The target, a bacterial protein of the TIGR04076 family, had the sequence: MYLSAKTLKIRVYDIKGNCPIYKLNQIFYVKNGYILESDINLCMHSLASIMPYYIALSRGIDPRELNIGDKNNQAYVQCLDPCDKTKGGTVTFEITIENFN

The starting binder, a nanobody of 119 residues, had the sequence: QVQLAETGGGLVQPGGARTLSCAASESIVSKFLMGWYRQAPGKPRELVAEILATGSTIYGDSLKGRFTISRDNAANTVNLQMNNLAPEDTALYYCNALDQRRGEEGYYWGQGTQVTVSS

The site spanned several strands of the target and their adjoining loops. The binder's second complementarity-determining region (CDR2) lay against target Tyr29, Lys31 and the stretch from Glu37 to Asp39. Its CDR3 met target Leu24 through Ile27 and reached Asp39 and Ile40, while its framework touched target Lys9, Glu98 and Asn99. Residue numbers run sequentially along each chain and follow no antibody scheme.

All structures and binding effects described here were computed rather than measured, and should be read as predictions. Each design made one change to the template, meaning the best design up to that point.

For the p.Leu52Asn variant, predicted affinity for the target fell relative to the starting template. In CDR2, Leu52 had rested against target Tyr29, Glu37, Ser38 and Asp39. Asparagine kept only the contact with Asp39, and the binder's neighboring Ala53 and Thr54 ceased to pack against that residue. A polar amide was apparently a poor substitute for leucine's hydrocarbon surface, despite a similar branched shape.

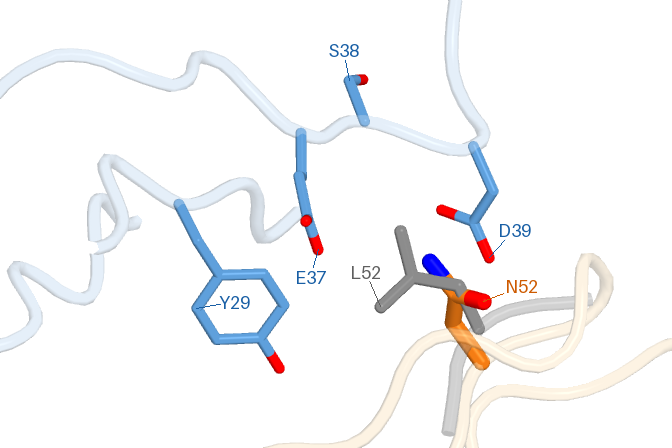
The p.Leu52Asn change, with the old side chain in gray, the new one in orange, and target Tyr29, Glu37, Ser38 and Asp39 in blue. Throughout, dashed lines are the polar contacts of just the one model drawn; only those that persist from model to model count as bonds in the text.

In the p.Arg101Ser variant, the modeled interaction with the target was essentially preserved. Arginine and serine at this CDR3 position both merely grazed target Lys23, which suggested that the long, charged side chain contributed little. Some contacts shifted elsewhere without net benefit, and the template kept Arg101.

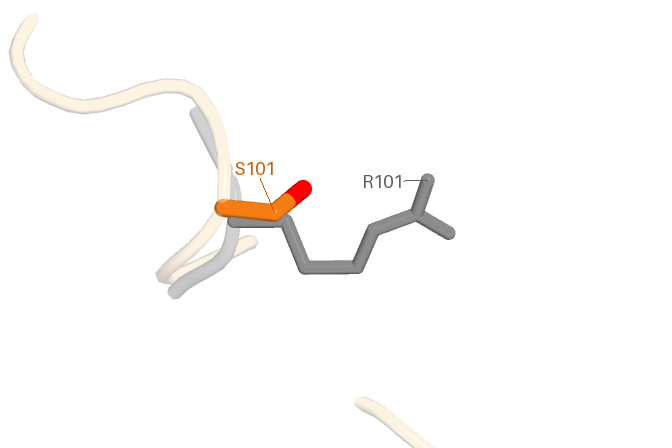
The p.Arg101Ser change, with no target residue near enough to be drawn.

Binding with p.Ser56Met was predicted to worsen. Ser56 in CDR2 had formed a hydrogen bond to target Glu37, which methionine has no hydroxyl to reproduce. That loss, or the added bulk, may have been responsible, but the variant could not be placed reliably on the target and its contacts remained unknown.

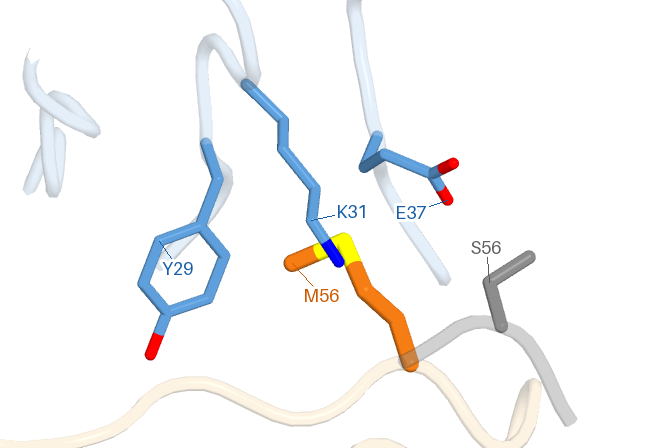
The p.Ser56Met change beside target Tyr29, Lys31 and Glu37.

The p.Ile58Glu mutant was expected to bind the target far less avidly than the template. Ile58 of CDR2 had nestled among target Thr7, Tyr29, Lys31 and Glu37. No dependable arrangement emerged for the mutant, but burying a carboxylate in place of a hydrophobic side chain would plausibly be costly, even with a lysine nearby.

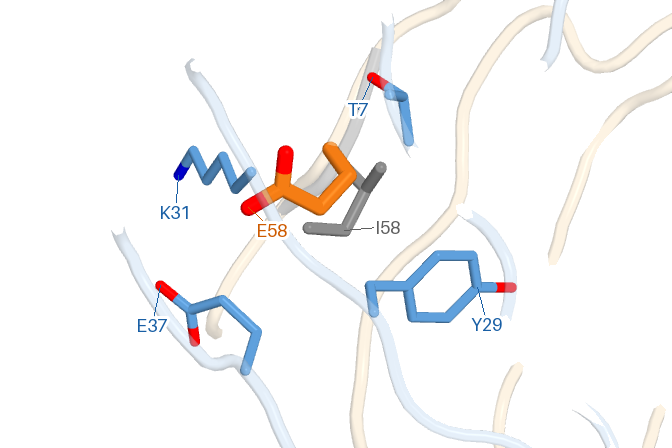
The p.Ile58Glu variant laid onto the template's pose, with target Thr7, Tyr29, Lys31 and Glu37.

Benchmarked against the template, the p.Leu52Ala variant ranked lower for predicted binding. Leucine's broad contact shrank to a faint touch on target Tyr29, and the backbone of binder Ala53 lost its hydrogen bond to target Asp39. A methyl group seemed too small to fill the space. As with asparagine, a salt bridge appeared between binder Glu50 and target Lys9 without making up the deficit.

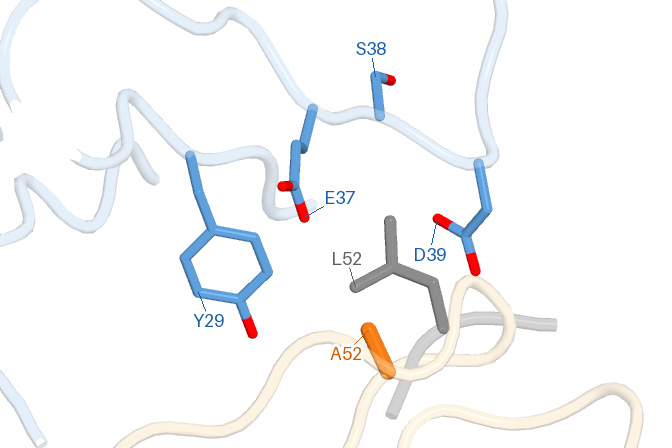
The p.Leu52Ala change among target Tyr29, Glu37, Ser38 and Asp39.

Computationally, the binder carrying p.Tyr107Pro bound favorably compared with the template. Tyr107 in CDR3 had leaned on target Asn25, whereas proline made no persistent contact with the target, so the contacts did not explain the gain. Proline restricts backbone rotation and may have helped to shape the loop. This design became the template.

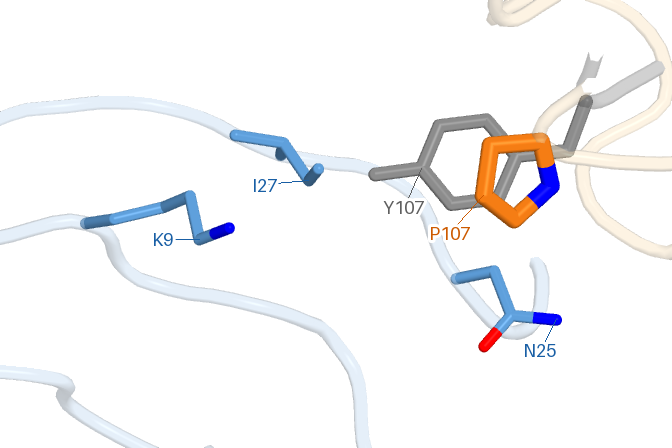
The p.Tyr107Pro change with target Lys9, Asn25 and Ile27.

For the p.Leu52Tyr variant, computed affinity fell steeply relative to the new template. Leucine had fitted between target Tyr29 and the segment from Glu37 to Asp39, but with tyrosine the binder found no well-defined position. The larger, rigid ring probably could not be accommodated there.

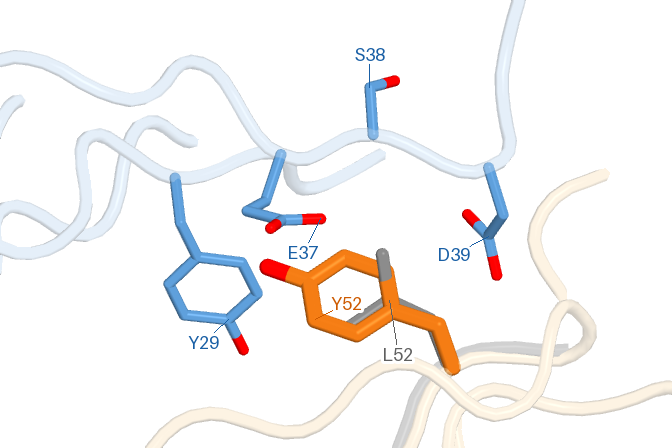
The p.Leu52Tyr variant laid onto the template's pose, with target Tyr29, Glu37, Ser38 and Asp39.

In the p.Gly103Gln variant, the predicted interaction with the target was weakened. Gly103 in CDR3 had skimmed target Lys23, Leu24, Asn25 and Gln26, while glutamine packed against Lys23 alone. That contact may have been too little to repay the cost of ordering a long, flexible side chain.

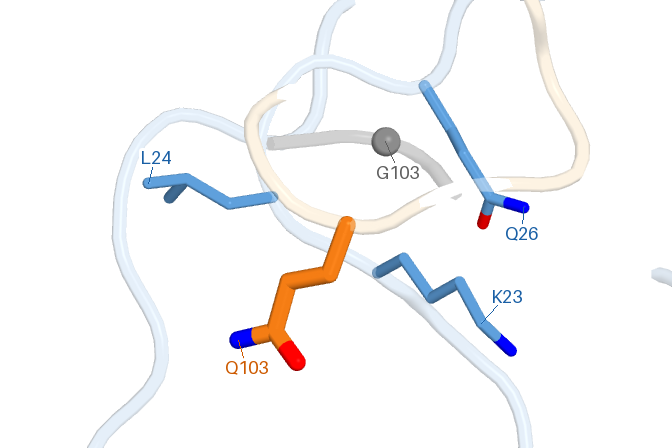
The p.Gly103Gln change near target Lys23, Leu24 and Gln26.

Modeled binding with p.Leu52Ile worsened. Isoleucine retained leucine's contacts with target Tyr29, Ser38 and Asp39 but missed Glu37. Binder Ile58 also parted from target Glu37, and framework hydrogen bonds to target Asn99 disappeared, although binder Ser56 gained some packing. Since the two isomers are alike in size and hydrophobicity, the result pointed to the position of the branch as important.

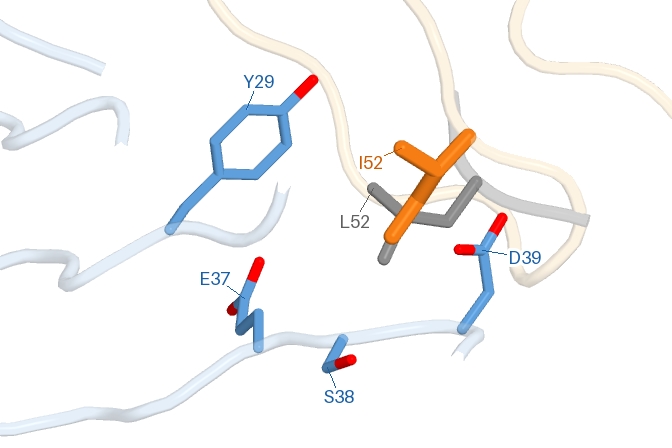
The p.Leu52Ile change among target Tyr29, Glu37, Ser38 and Asp39.

The p.Ser56Asn mutant was expected to bind the target about as well as the template did. Asparagine maintained serine's hydrogen bond to target Glu37 and also packed against that residue. Taken with the methionine result, this suggested that a compact hydrogen-bond donor suited the position. With no clear gain, Ser56 stayed.

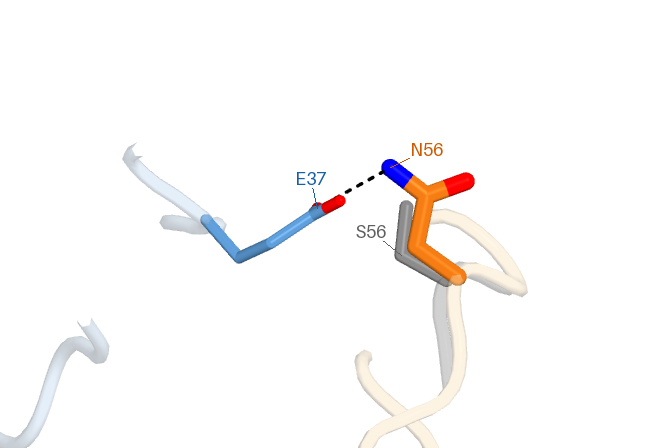
The p.Ser56Asn change beside target Glu37.

Set against the template, the p.Leu52Asp variant ranked far lower for predicted binding. Its complex was too uncertain for contacts to be assigned. In leucine's place, aspartate would have removed nonpolar surface and brought a negative charge close to target Glu37 and Asp39. Repulsion could explain why the penalty was large when that for neutral asparagine had been more moderate.

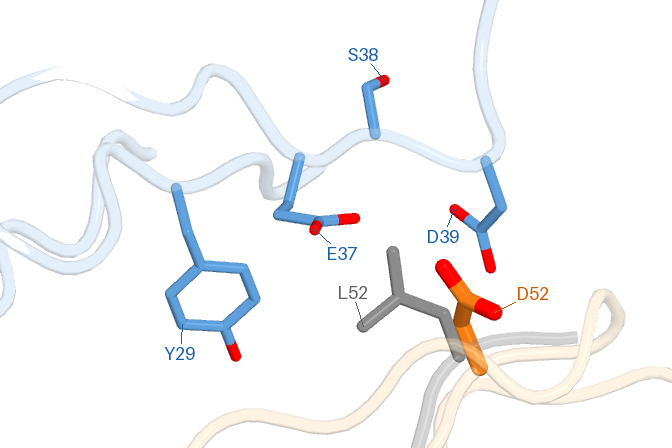
The p.Leu52Asp variant laid onto the template's pose, with target Tyr29, Glu37, Ser38 and Asp39.

Computationally, the binder carrying p.Leu98Trp bound unfavorably compared with the template. Leu98 in CDR3 had touched target Ile27, and tryptophan extended that contact to Asn25 and Gln26. In the framework, however, Tyr37 and Glu46 lost their hydrogen bonds to target Lys9 and Asn99, respectively, and Leu47 left target Glu98. The bulky indole may have shifted the binder, gaining local contact at the expense of the wider fit.

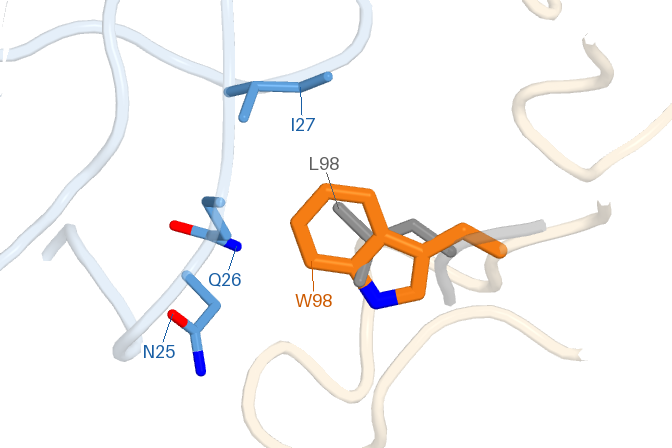
The p.Leu98Trp change with target Asn25, Gln26 and Ile27.

For the p.Gly103Pro variant, predicted affinity rose relative to the template. Where glycine had only brushed the surface, the proline ring settled against target Lys23, Asn25 and Gln26. Unlike glutamine, proline could add contact while reducing the loop's freedom, a likely reason for their different outcomes. The change was carried forward alongside Pro107.

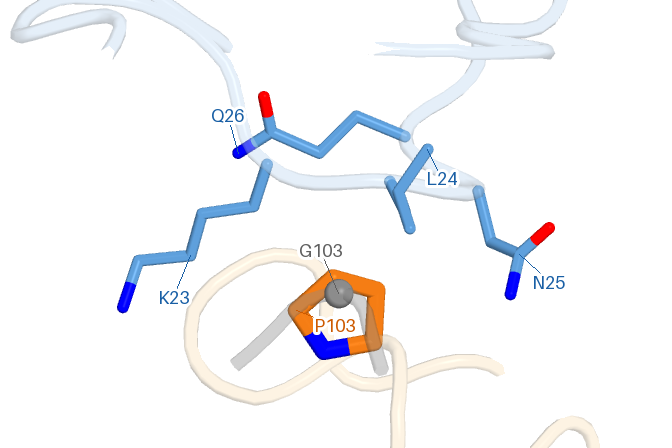
The p.Gly103Pro change near target Lys23, Leu24, Asn25 and Gln26.

In the p.Gln100Asn variant, the modeled interaction was greatly weakened. Gln100 in CDR3 had hydrogen-bonded through its backbone to target Gln26, bonded also to target Asp39 and the Ile27 backbone, and rested on target Ile40. Asparagine kept all of these, but binder Leu52 and Ala53 lost their hold on target Asp39. Satisfying the same partners with a shorter side chain may have disturbed the seating of CDR2.

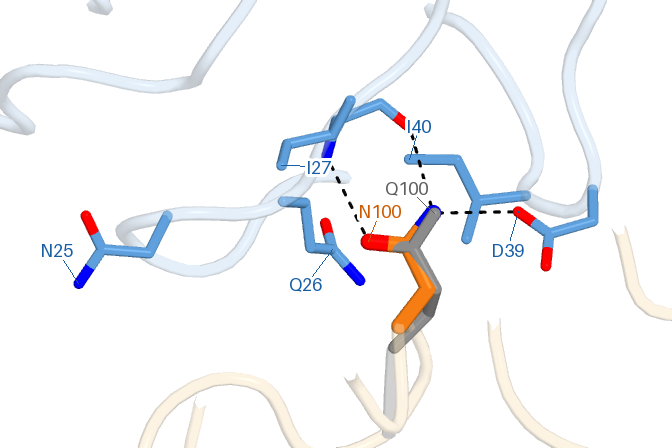
The p.Gln100Asn change among target Asn25, Gln26, Ile27, Asp39 and Ile40.

Binding with p.Glu50Leu was predicted to improve. Glu50 in CDR2 had both packed against target Tyr29 and hydrogen-bonded to it, and leucine kept only the packing. Framework Glu46 and Leu47 gained packing against target Asn99 and Thr7, respectively. Meanwhile binder Leu52 left target Tyr29, and binder Tyr37 and Tyr59 lost hydrogen bonds to the target. The lower cost of burying leucine rather than a carboxylate beside an aromatic ring probably outweighed these losses. Leu50 joined the two prolines in the template.

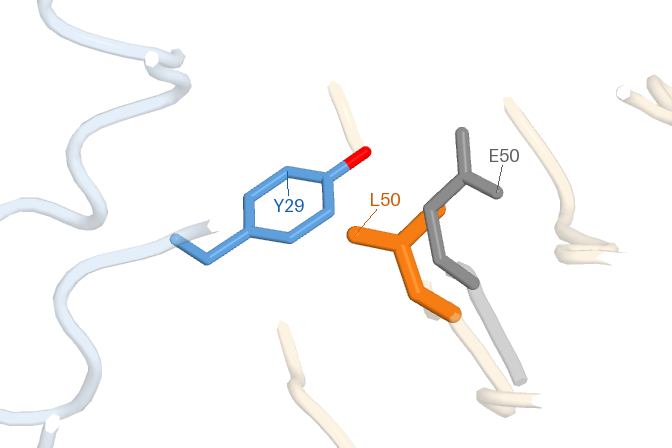
The p.Glu50Leu change beside target Tyr29.

The p.Pro103Lys mutant was expected to bind less avidly than the template. Lysine held none of proline's contacts with target Lys23, Asn25 and Gln26, and Leu33 in CDR1 came away from target Ile27. As with glutamine, a long, mobile side chain seemed ill suited here, and the like charge of target Lys23 may have added to the difficulty.

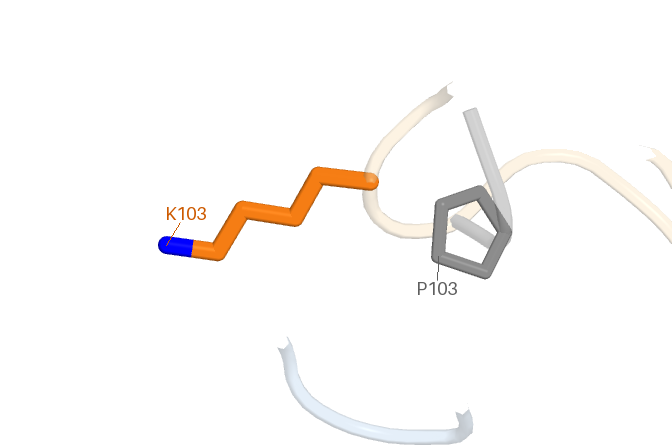
The p.Pro103Lys change, with the template laid onto the variant's pose and no target residue near enough to be drawn.

Benchmarked against the template, the p.Gln100Lys variant ranked far lower for computed binding. Lysine lay against target Asp39 and bonded to its backbone, but gave up glutamine's hydrogen bonds to target Gln26 and Ile27 and its contact with Ile40. Binder Leu33 and Pro103 also lost packing. A positive charge near an aspartate apparently could not replace a well-placed amide.

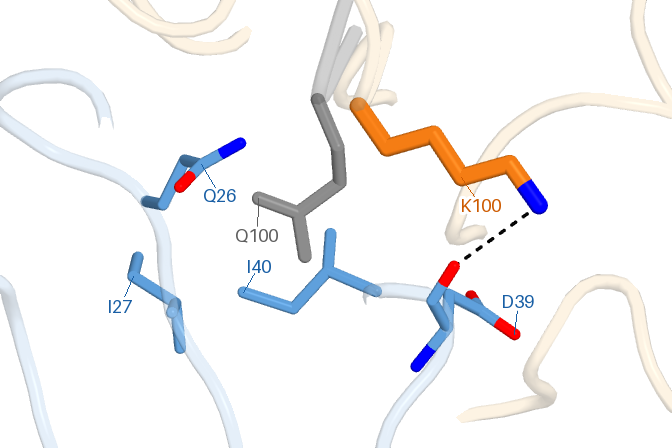
The p.Gln100Lys change among target Gln26, Ile27, Asp39 and Ile40.

Computationally, the binder carrying p.Ile58Arg bound very unfavorably compared with the template. No trustworthy structure showed what replaced isoleucine's packing against target Thr7, Tyr29, Lys31 and Glu37. Because both glutamate and arginine had fared badly, this patch appeared to favor a compact nonpolar partner, despite its own charged residues.

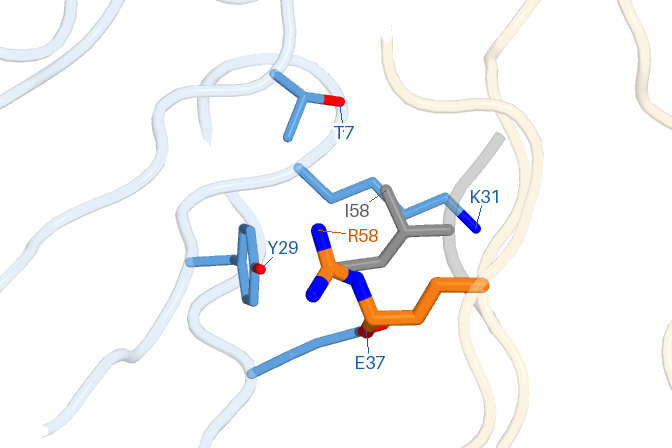
The p.Ile58Arg change with target Thr7, Tyr29, Lys31 and Glu37.

For the p.Thr54Asn variant, predicted affinity fell sharply relative to the template. Thr54 in CDR2 had rested on target Asp39, whereas the variant's placement was unresolved. Threonine's branched shape may have supported the local fit, but the known contact did not account for so large a loss.

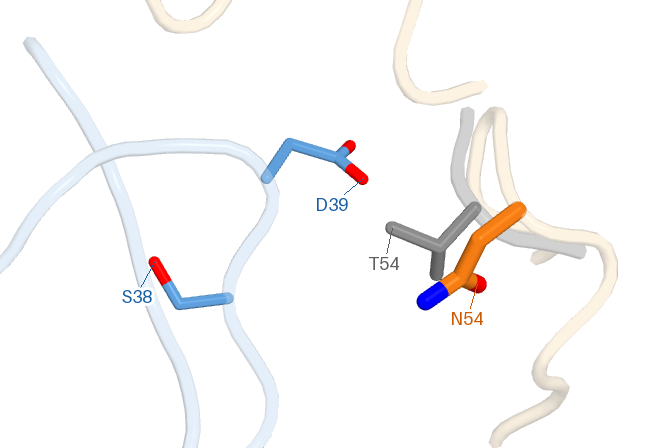
The p.Thr54Asn variant laid onto the template's pose, with target Ser38 and Asp39.

The best design overall carried p.Glu50Leu, p.Gly103Pro and p.Tyr107Pro. It ranked far above the starting nanobody for predicted binding, and its interface was modeled with confidence.

Its sequence was: QVQLAETGGGLVQPGGARTLSCAASESIVSKFLMGWYRQAPGKPRELVALILATGSTIYGDSLKGRFTISRDNAANTVNLQMNNLAPEDTALYYCNALDQRRPEEGPYWGQGTQVTVSS

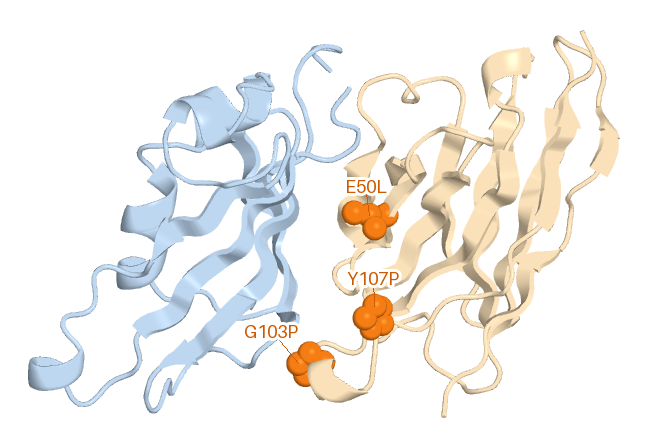
The whole final complex, with the target in pale blue, the binder in pale orange and the side chains that differ from the start as orange spheres.

The predictions favored a binder whose CDR2 presented closely fitted aliphatic side chains: Leu50 against target Tyr29, Leu52 against target Glu37 through Asp39, and Ile58 among target Thr7, Tyr29, Lys31 and Glu37. At position 52, leucine surpassed every alternative tried, including its own isomer. Around this core they favored threonine at 54 and a small hydrogen-bond donor, serine or asparagine, at 56. The backbones of binder Ala53 and Thr57 bonded to target Asp39 and Lys31, and the framework extended the interface through Glu46, Leu47 and a salt bridge from Asp61 to target Lys6.

In CDR3, the predictions favored glutamine at 100, spanning target Gln26 and Ile27 on one side and Asp39 and Ile40 on the other, together with leucine at 98 and prolines at 103 and 107. Position 101 accepted either arginine or serine. They disfavored charge at 50, 52 and 58, large rings at 52 and 98, long flexible side chains at 56 and 103, and a shortened or positively charged side chain at 100. Added local contact was no assurance of better predicted binding, particularly when contacts elsewhere were lost along with it.